A binder at this site has to satisfy mixed chemistry: a greasy cleft with histidine and aspartate inside, rimmed by tryptophans and charges of both signs. The target was basic phospholipase A2 1 from the cobra Naja melanoleuca, and the binder an antibody Fv. All structures and binding effects here were computed, not measured.

Target sequence: NLYQFKNMIHCTVPNRPWWHFANYGCYCGRGGKGTPVDDLDRCCQIHDKCYDEAEKISGCWPYIKTYTYESCQGTLTCKDGGKCAASVCDCDRVAANCFARATYNDKNYNIDFNARCQ

Starting design: VH: EVQLVESGGGLVQPGRSLRLSCTASGFDISFYFISWVRQAPGKGLEWVAEIGMFMREIHTEYAESVKGRFTISRDDSKSIVYLQMNSLRTEDTALYYCTRFNKGNYPHITDDEQNKGVWGKGTTVTVSS VL: DIQMTQSPSSVSASVGDRVTITCRASQSVYSYLNWYQQKPGKAPKLLIYAASNLASGVPSRFSGSGSGTDFTLTISSLQPEDFASYFCQQYFQPPWTFGGGTKVEME

Co-folded model of the target and the binder:
């Protein structure tokens, strides 16, 4: 669920609050369109698409589905065998690690969406 | 100009309900987190609730003192944020501010119209018999 | 929840005095800390953001310092318009908690 995803972000990027990723570029924080503005925005685009694929699983609601994972002790590890939980957990794990690798460009926080995300 | 204007305050009896409105102008509320903050007479500031967007989903947060009684919501087409306050108590008596905190002004983000904090003037809620 | 402990709760001071207000977070908020000034009947006004950055239009006699858990607001030479209440607020994670406030009043 989104609570678990926020905790994953805290594990991989402990010095940035999760809300830094809630309104970034064209894809971080809301349904987006256009060309990602940087690699971090591309992380969010991939996460959005990952959730879209998971929603095709019957009864799978990525933002509320609770999964099982091992946190913060070094490596994020998904523990579920069920299709929905495993898929959603993997979406979130990949994104949290992607955020840790990407450069955060302050100028891309809260951009003019209507002008730049076509 | 970026503005927030609160309305809907008044005198109510304990156990009753009241709905506050926060009307935004000069910016698109769908891109921001908007909070309610209250201040009891002669007391400090207490954050109450917040609404925004996270990963394409409406995201809400509540202070522990109001969880289960208050509901924050928004209507993006009208540029209004609502605070539905149920089961009101005398301790809820306060001046209620609607605010957009200056969250985007981490050291590398400028203090411009898109990132500056905004406070309304507040609306008074009095809960008494 | 991150608790913000602000001290002192009040201070009596004279024009020209140096005033120091402290704020302690129950866990690290890194530099995600604001300082506000509030005068009676008015909404809070941002003074300092990100622990140490002066907000636009705020006099240079105001300064902020600290990171992690311990933060300080300093008024280097108090002016008549500085008699007000001051609040710290962390914005690292919700709930966006405020300190209890410090009232700076004329002795």
């Amino acid at each position: 669920n989104l609570y678990q995803f926020k905790n994953m972000i805290h594990c991989t990027v402990p010095n940035r609050p999760w809300w830094h990723f809630a309104n970034y570029g064209c894809y971080c924080g809301r349904g987006g369109k256009g060309t990602p503005v940087d690699d971090l925005d591309r992380c969010c685009q991939i996460h959005d698409k990952c959730y879209d694929e998971a929603e095709k699983i019957s009864g799978c609601w990525p933002y509320i589905k609770t999964y099982t994972y091992e946190s913060c002790q070094g490596t994020l590890t998904c523990k579920d065998g069920g299709k929905c939980a495993a898929s959603v957990c993997d979406c979130d794990r990949v994104a949290a690690n992607c955020f840790a690798r990407a450069t955060y460009n302050d100028k891309n926080y809260n951009i003019d969406f209507n002008a730049r995300c076509q | 100009e970026v503005q927030l204007v609160e309305s809907g305050g008044g005198l109510v009896q304990p156990g009753r309900s009241l709905r506050l409105s926060c009307t935004a102008s000069g910016f698109d509320i769908s891109f921001y987190f908007i909070s309610w903050v209250r201040q009891a007479p002669g007391k400090g500031l207490e954050w109450v609730a917040e609404i925004g967007m996270f990963m394409r989903e409406i995201h809400t947060e509540y202070a522990e003192s109001v969880k289960g009684r208050f509901t924050i919501s928004r209507d993006d087409s009208k540029s209004i944020v609502y605070l539905q306050m149920n089961s009101l108590r005398t301790e809820d008596t306060a001046l209620y501010y609607c605010t957009r905190f200056n969250k985007g002004n981490y050291p590398h983000i400028t203090d411009d119209e898109q990132n500056k904090g905004v406070w309304g003037k507040g609306t008074t809620v009095t809960v008494s018999s | 929840d991150i608790q913000m402990t602000q001290s002192p709760s009040s201070v009596s001071a004279s024009v020209g005095d140096r005033v120091t207000i402290t704020c302690r977070a129950s866990q690290s908020v890194y530099s995600y800390l604001n300082w506000y000034q509030q005068k009676p009947g008015k909404a809070p006004k941002l003074l300092i953001y990100a622990a140490s950055n002066l907000a636009s239009g705020v006099p240079s006699r105001f300064s902020g310092s600290g990171s992690g858990t311990d933060f300080t607001l300093t008024i280097s030479s108090l002016q008549p318009e500085d008699f007000a209440s001051y609040f710290c607020q962390q914005y690292f994670q919700p709930p966006w908690t405020f300190g209890g406030g410090t009232k700076v009043e004329m002795e």

Numbering runs sequentially along each chain.

## Trial 1: Heavy-chain Gln114

In the heavy-chain p.Gln114Arg variant, the predicted hold on the target was stronger. Arginine kept this CDR-H3 position's backbone hydrogen bond to target Asn110, added bonds to the backbone of Asn110 and Ile111, and lay against Asp112. Its reach and extra hydrogen-bond donors probably helped. This became the working design.

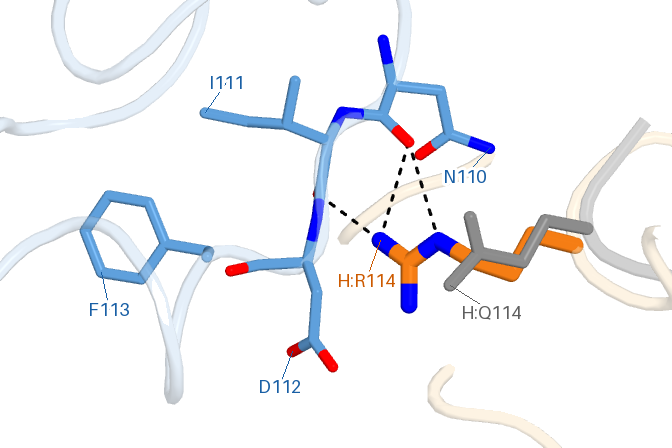
Heavy-chain p.Gln114Arg, old side chain gray and new orange, with target Asn110, Ile111 and Asp112 in blue. These views use one predicted model apiece and draw its polar contacts as dashes; a bond that most other predictions lack is treated as absent in the text.

## Trial 2: Heavy-chain Phe33

Versus the working design, heavy-chain p.Phe33Trp was predicted to be the weaker binder, and was dropped. Phenylalanine in CDR-H1 touched target Trp18 and Ala22, whereas tryptophan kept only Trp18, suggesting that the larger ring fitted poorly.

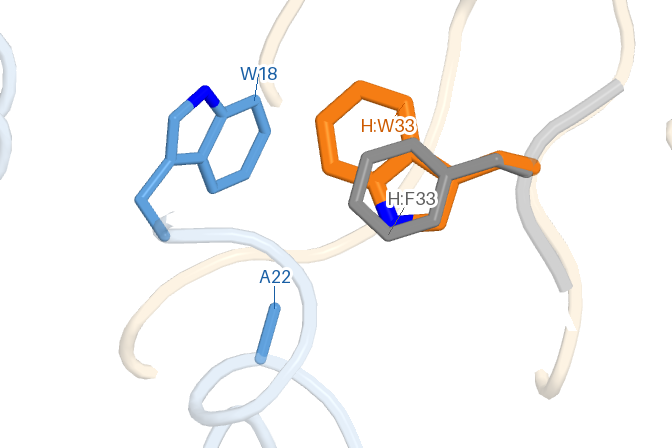
Heavy-chain p.Phe33Trp beside target Trp18 and Ala22.

## Trial 3: Both CDR1 loops

Between the working design and heavy-chain p.Ser30Trp/p.Tyr32Leu with light-chain p.Tyr32Leu, the better predicted binder was the working design, by far. Heavy-chain Ser30 had hydrogen-bonded to target Arg30, while heavy-chain Tyr32 only grazed target Asn110. Light-chain Tyr32 had rested against target Pro17, Trp19 and His20, hydrogen-bonding to the last, which leucine cannot do. The discarded variant could not be placed reliably, so its contacts were unknown.

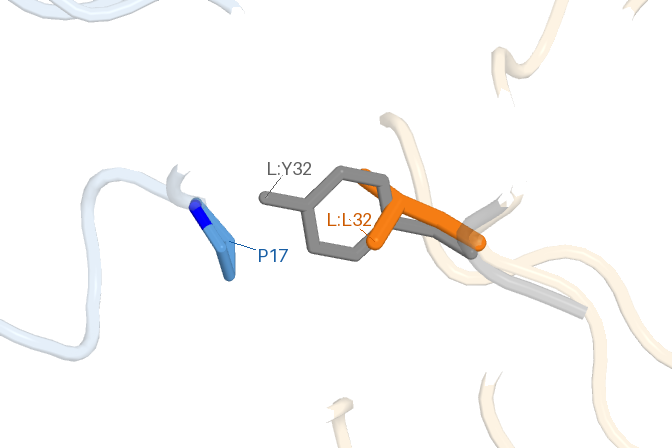
Light-chain p.Tyr32Leu near target Pro17, with the old binder overlaid on the new pose.

## Trial 4: Two isoleucines

Heavy-chain p.Met53Ile with light-chain p.Tyr91Ile was a slight improvement for predicted binding, and both were kept. Heavy-chain position 53 still only brushed target Ala22 and Gly29, now also Arg30. Light-chain Ile91 preserved the packing and backbone hydrogen bond with target Trp19. The contacts did not explain the gain.

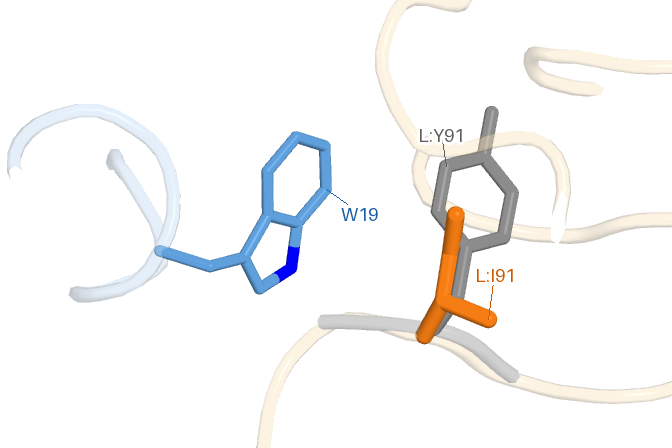
Light-chain p.Tyr91Ile against target Trp19.

## Trial 5: CDR-H2 and CDR-L3

Heavy-chain p.Glu57Val with light-chain p.Phe92Tyr produced essentially unaltered binding in the model. Valine kept target Tyr63 but lost Leu2. Tyrosine added hydrogen bonds to target His10 and the Pro14 backbone, while giving up Asn15 and Arg16. Gains and losses may have cancelled, and the pair was set aside.

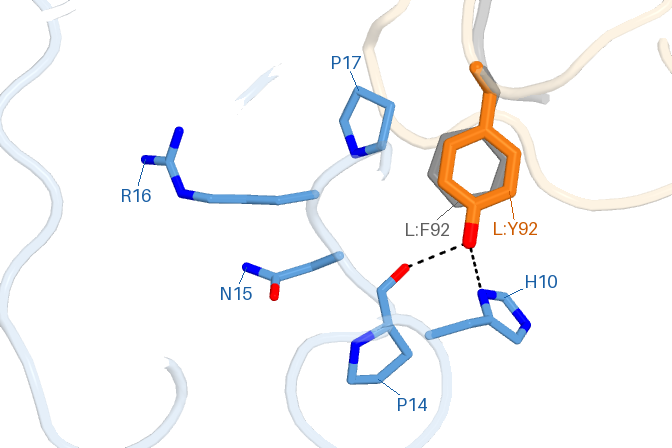
Light-chain p.Phe92Tyr among target His10, Pro14 and Pro17.

## Trial 6: Three smaller side chains

Next came heavy-chain p.Phe31Asn/p.Tyr32His/p.Glu57Ala. Predicted binding was about the same, so the working design stood. Asn31 lost target Phe113 but retained Arg30 and a backbone hydrogen bond to Asn23, a bond that needs no ring. Histidine, like tyrosine, skimmed target Asn110, and alanine kept Tyr63 without Leu2.

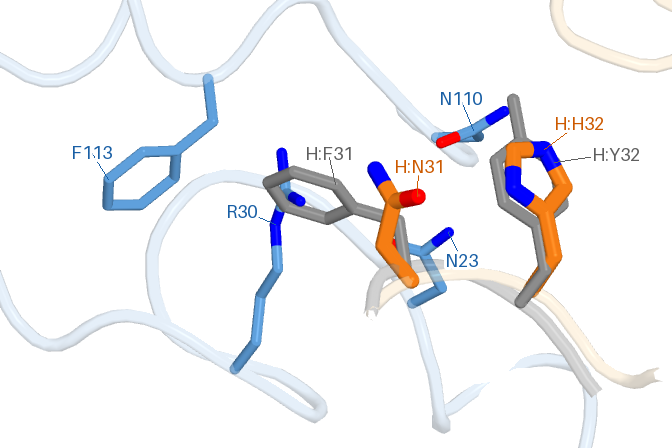
Heavy-chain p.Phe31Asn/p.Tyr32His with target Asn23, Arg30, Asn110 and Phe113.

## Trial 7: The cleft and its rim

In the heavy-chain p.Phe31Asn/p.Met55Arg/p.Glu57Val variant, the computed hold was stronger, and all three mutations were carried forward. Met55 of CDR-H2 had sat in the cleft against target Leu2, Phe5, His47 and Phe99. Arginine kept all but Phe99, hydrogen-bonded to target His47 and the backbones of Tyr27 and Cys44, and formed a salt bridge with Asp48.

A greasy stem with a charged tip plausibly suits such a cleft, although arginine was never tested alone. Meanwhile, asparagine shed packing against target Arg30 and Phe113, and valine lost Leu2.

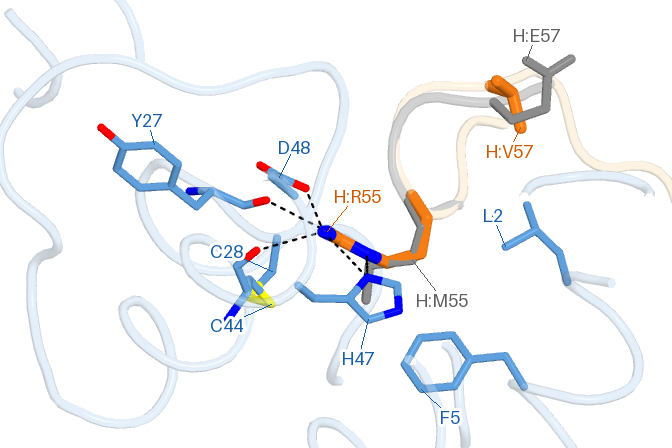
Heavy-chain p.Met55Arg/p.Glu57Val with target Leu2, Phe5, Tyr27, Cys44, His47 and Asp48.

## Trial 8: Three loops at once

Versus the working design, heavy-chain p.Val57Ile/p.Thr110Ala with light-chain p.Trp96Phe was predicted to bind about equally well, and was not adopted. Isoleucine reached target Leu2 as well as Tyr63, and phenylalanine took over the contact with Trp19. Heavy-chain position 110 had no lasting contact either way.

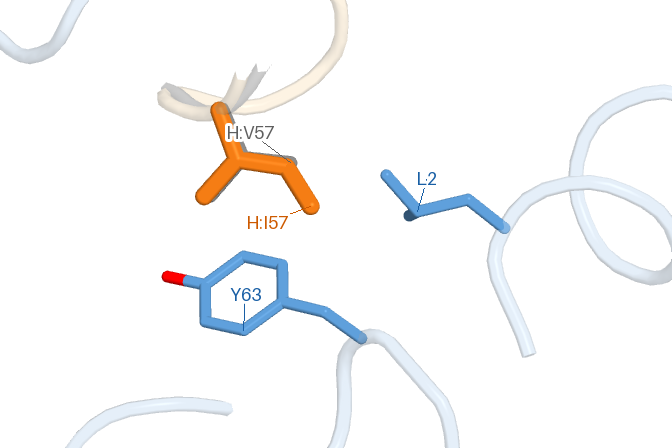
Heavy-chain p.Val57Ile with target Leu2 and Tyr63.

## Trial 9: Light-chain Trp96

Of the working design and light-chain p.Trp96Asp, neither was clearly the better predicted binder, so tryptophan stayed. Aspartate abandoned this CDR-L3 position's contact with target Trp19. Perhaps that contact mattered little, or a new hydrogen bond from heavy-chain Asn105 to target Asp106 compensated.

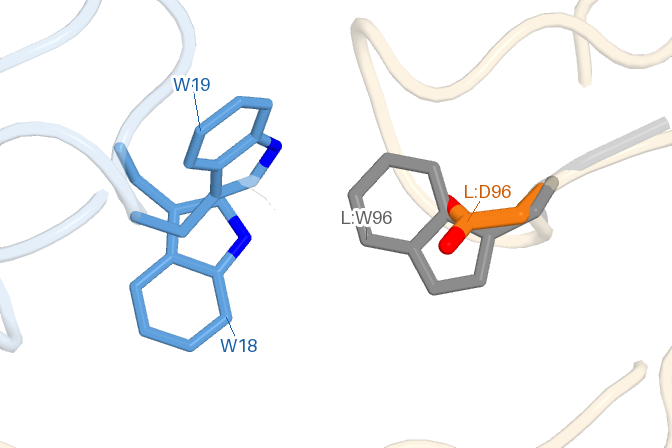
Light-chain p.Trp96Asp near target Trp18 and Trp19.

## Trial 10: Heavy-chain Tyr106

Introduced into CDR-H3, heavy-chain p.Tyr106Lys was a setback for modelled binding and was rejected. Lysine touched target Asp106 as tyrosine had, and added a salt bridge. Elsewhere, light-chain Ile91 and Phe92 lost packing against target Trp19 and Asn15, respectively. The bridge may not have repaid those losses, since pairing charges means stripping water from them.

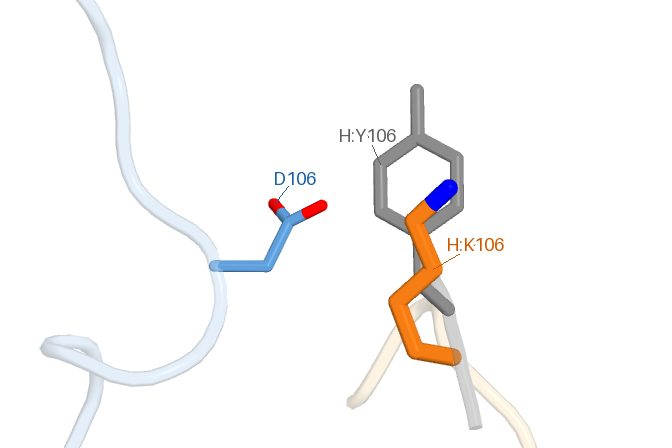
Heavy-chain p.Tyr106Lys beside target Asp106.

## Trial 11: Two glutamines

Heavy-chain p.Ile53Gln with light-chain p.Tyr30Gln produced far weaker predicted binding, and neither was kept. The glutamines retained contact with target Arg30 and Asn15, respectively, and the light-chain one added a hydrogen bond to the target's Pro14 backbone. However, heavy-chain Arg55 lost its packing against target Leu2 and His47 and met Tyr63 instead. Either mutation might have unseated it from the cleft.

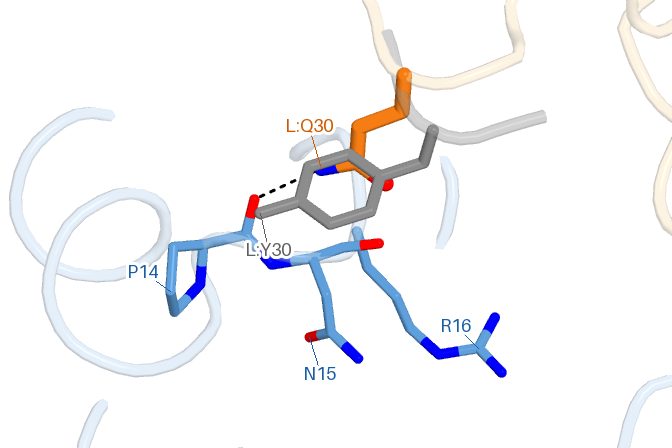
Light-chain p.Tyr30Gln with target Pro14, Asn15 and Arg16.

## Trial 12: Heavy-chain Val57

Heavy-chain p.Val57Ala was examined alone. Computed binding was largely unaffected, and valine remained. Alanine still touched target Tyr63, suggesting that this spot needed little bulk.

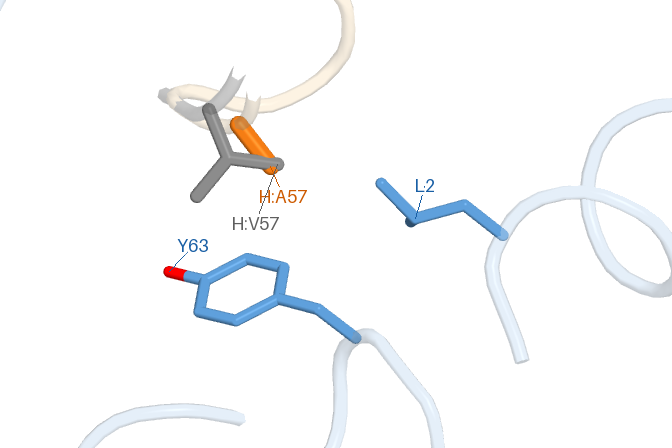
Heavy-chain p.Val57Ala near target Leu2 and Tyr63.

## Trial 13: Heavy-chain Lys103

In the heavy-chain p.Lys103Leu variant, the predicted hold was weaker, so lysine stayed in CDR-H3. Leucine still met target Trp19 and added a backbone hydrogen bond to His20. But light-chain Tyr32 lost target Trp19, and heavy-chain His59 lost target Lys6, which may have outweighed the local gain.

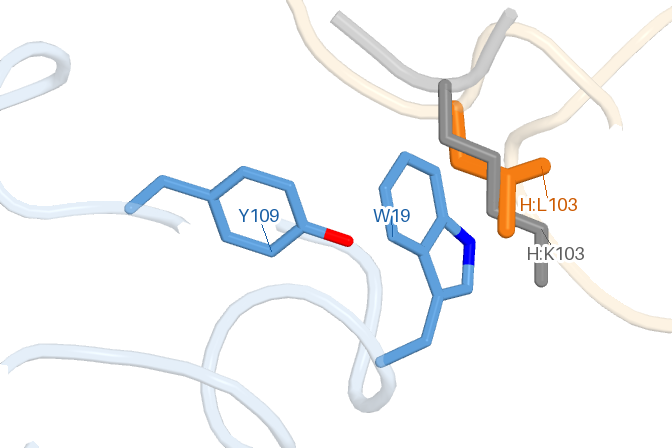
Heavy-chain p.Lys103Leu with target Trp19 and Tyr109.

## Trial 14: Aromatics in CDR-H2

Versus the working design, heavy-chain p.Arg56Trp/p.His59Tyr was predicted to be a far weaker binder, and was discarded. Arg56 had formed salt bridges with target Asp48 and Asp52, which tryptophan cannot replace, while the histidine had hydrogen-bonded to target Lys6. No dependable binding arrangement emerged, and the two mutations' effects could not be separated.

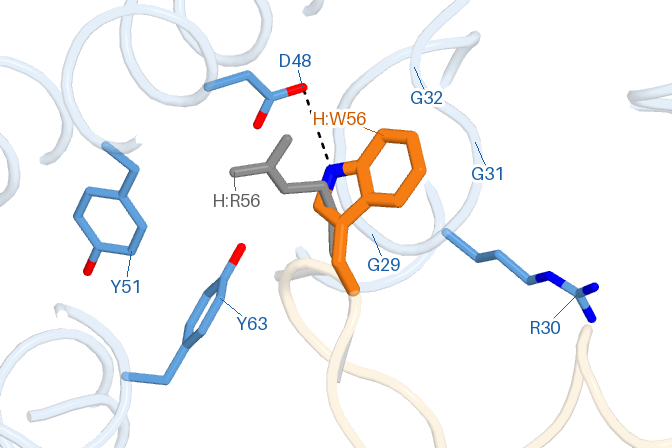
Heavy-chain p.Arg56Trp near target Gly29, Arg30, Asp48 and Tyr63.

## What this target wants

The best design came from trial 7 and was predicted to bind far better than the start, with a confidently modelled interface. It carried heavy-chain p.Phe31Asn/p.Met53Ile/p.Met55Arg/p.Glu57Val/p.Gln114Arg and light-chain p.Tyr91Ile.

Final design: VH: EVQLVESGGGLVQPGRSLRLSCTASGFDISNYFISWVRQAPGKGLEWVAEIGIFRRVIHTEYAESVKGRFTISRDDSKSIVYLQMNSLRTEDTALYYCTRFNKGNYPHITDDERNKGVWGKGTTVTVSS VL: DIQMTQSPSSVSASVGDRVTITCRASQSVYSYLNWYQQKPGKAPKLLIYAASNLASGVPSRFSGSGSGTDFTLTISSLQPEDFASYFCQQIFQPPWTFGGGTKVEME

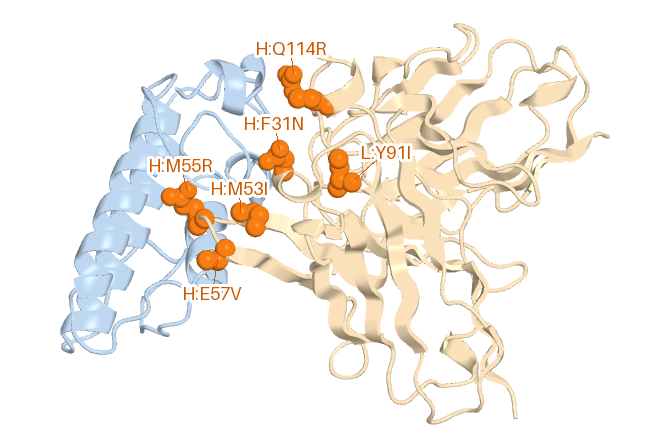
The final complex, target pale blue and binder pale orange, with side chains that differ from the start as orange spheres.

The predictions favored a heavy-chain CDR-H2 matching both sides of the cleft's chemistry: Phe54 against the greasy wall, and Arg55 and Arg56 paired with the target's aspartates. On the rim, they favored heavy-chain Arg114 reaching the target backbone at Asn110, heavy-chain Phe33 on target Trp18, and light-chain Tyr32 beside target Trp19 and His20. Heavy-chain position 57 and light-chain position 96 tolerated varied side chains.

The predictions argued against tryptophan at heavy-chain 33, lysine at 106 and leucine at 103, and most strongly against the combinations that removed light-chain Tyr32, replaced heavy-chain Arg56 or disturbed heavy-chain Arg55. A new hydrogen bond or salt bridge is best judged by what happens to the rest of the interface.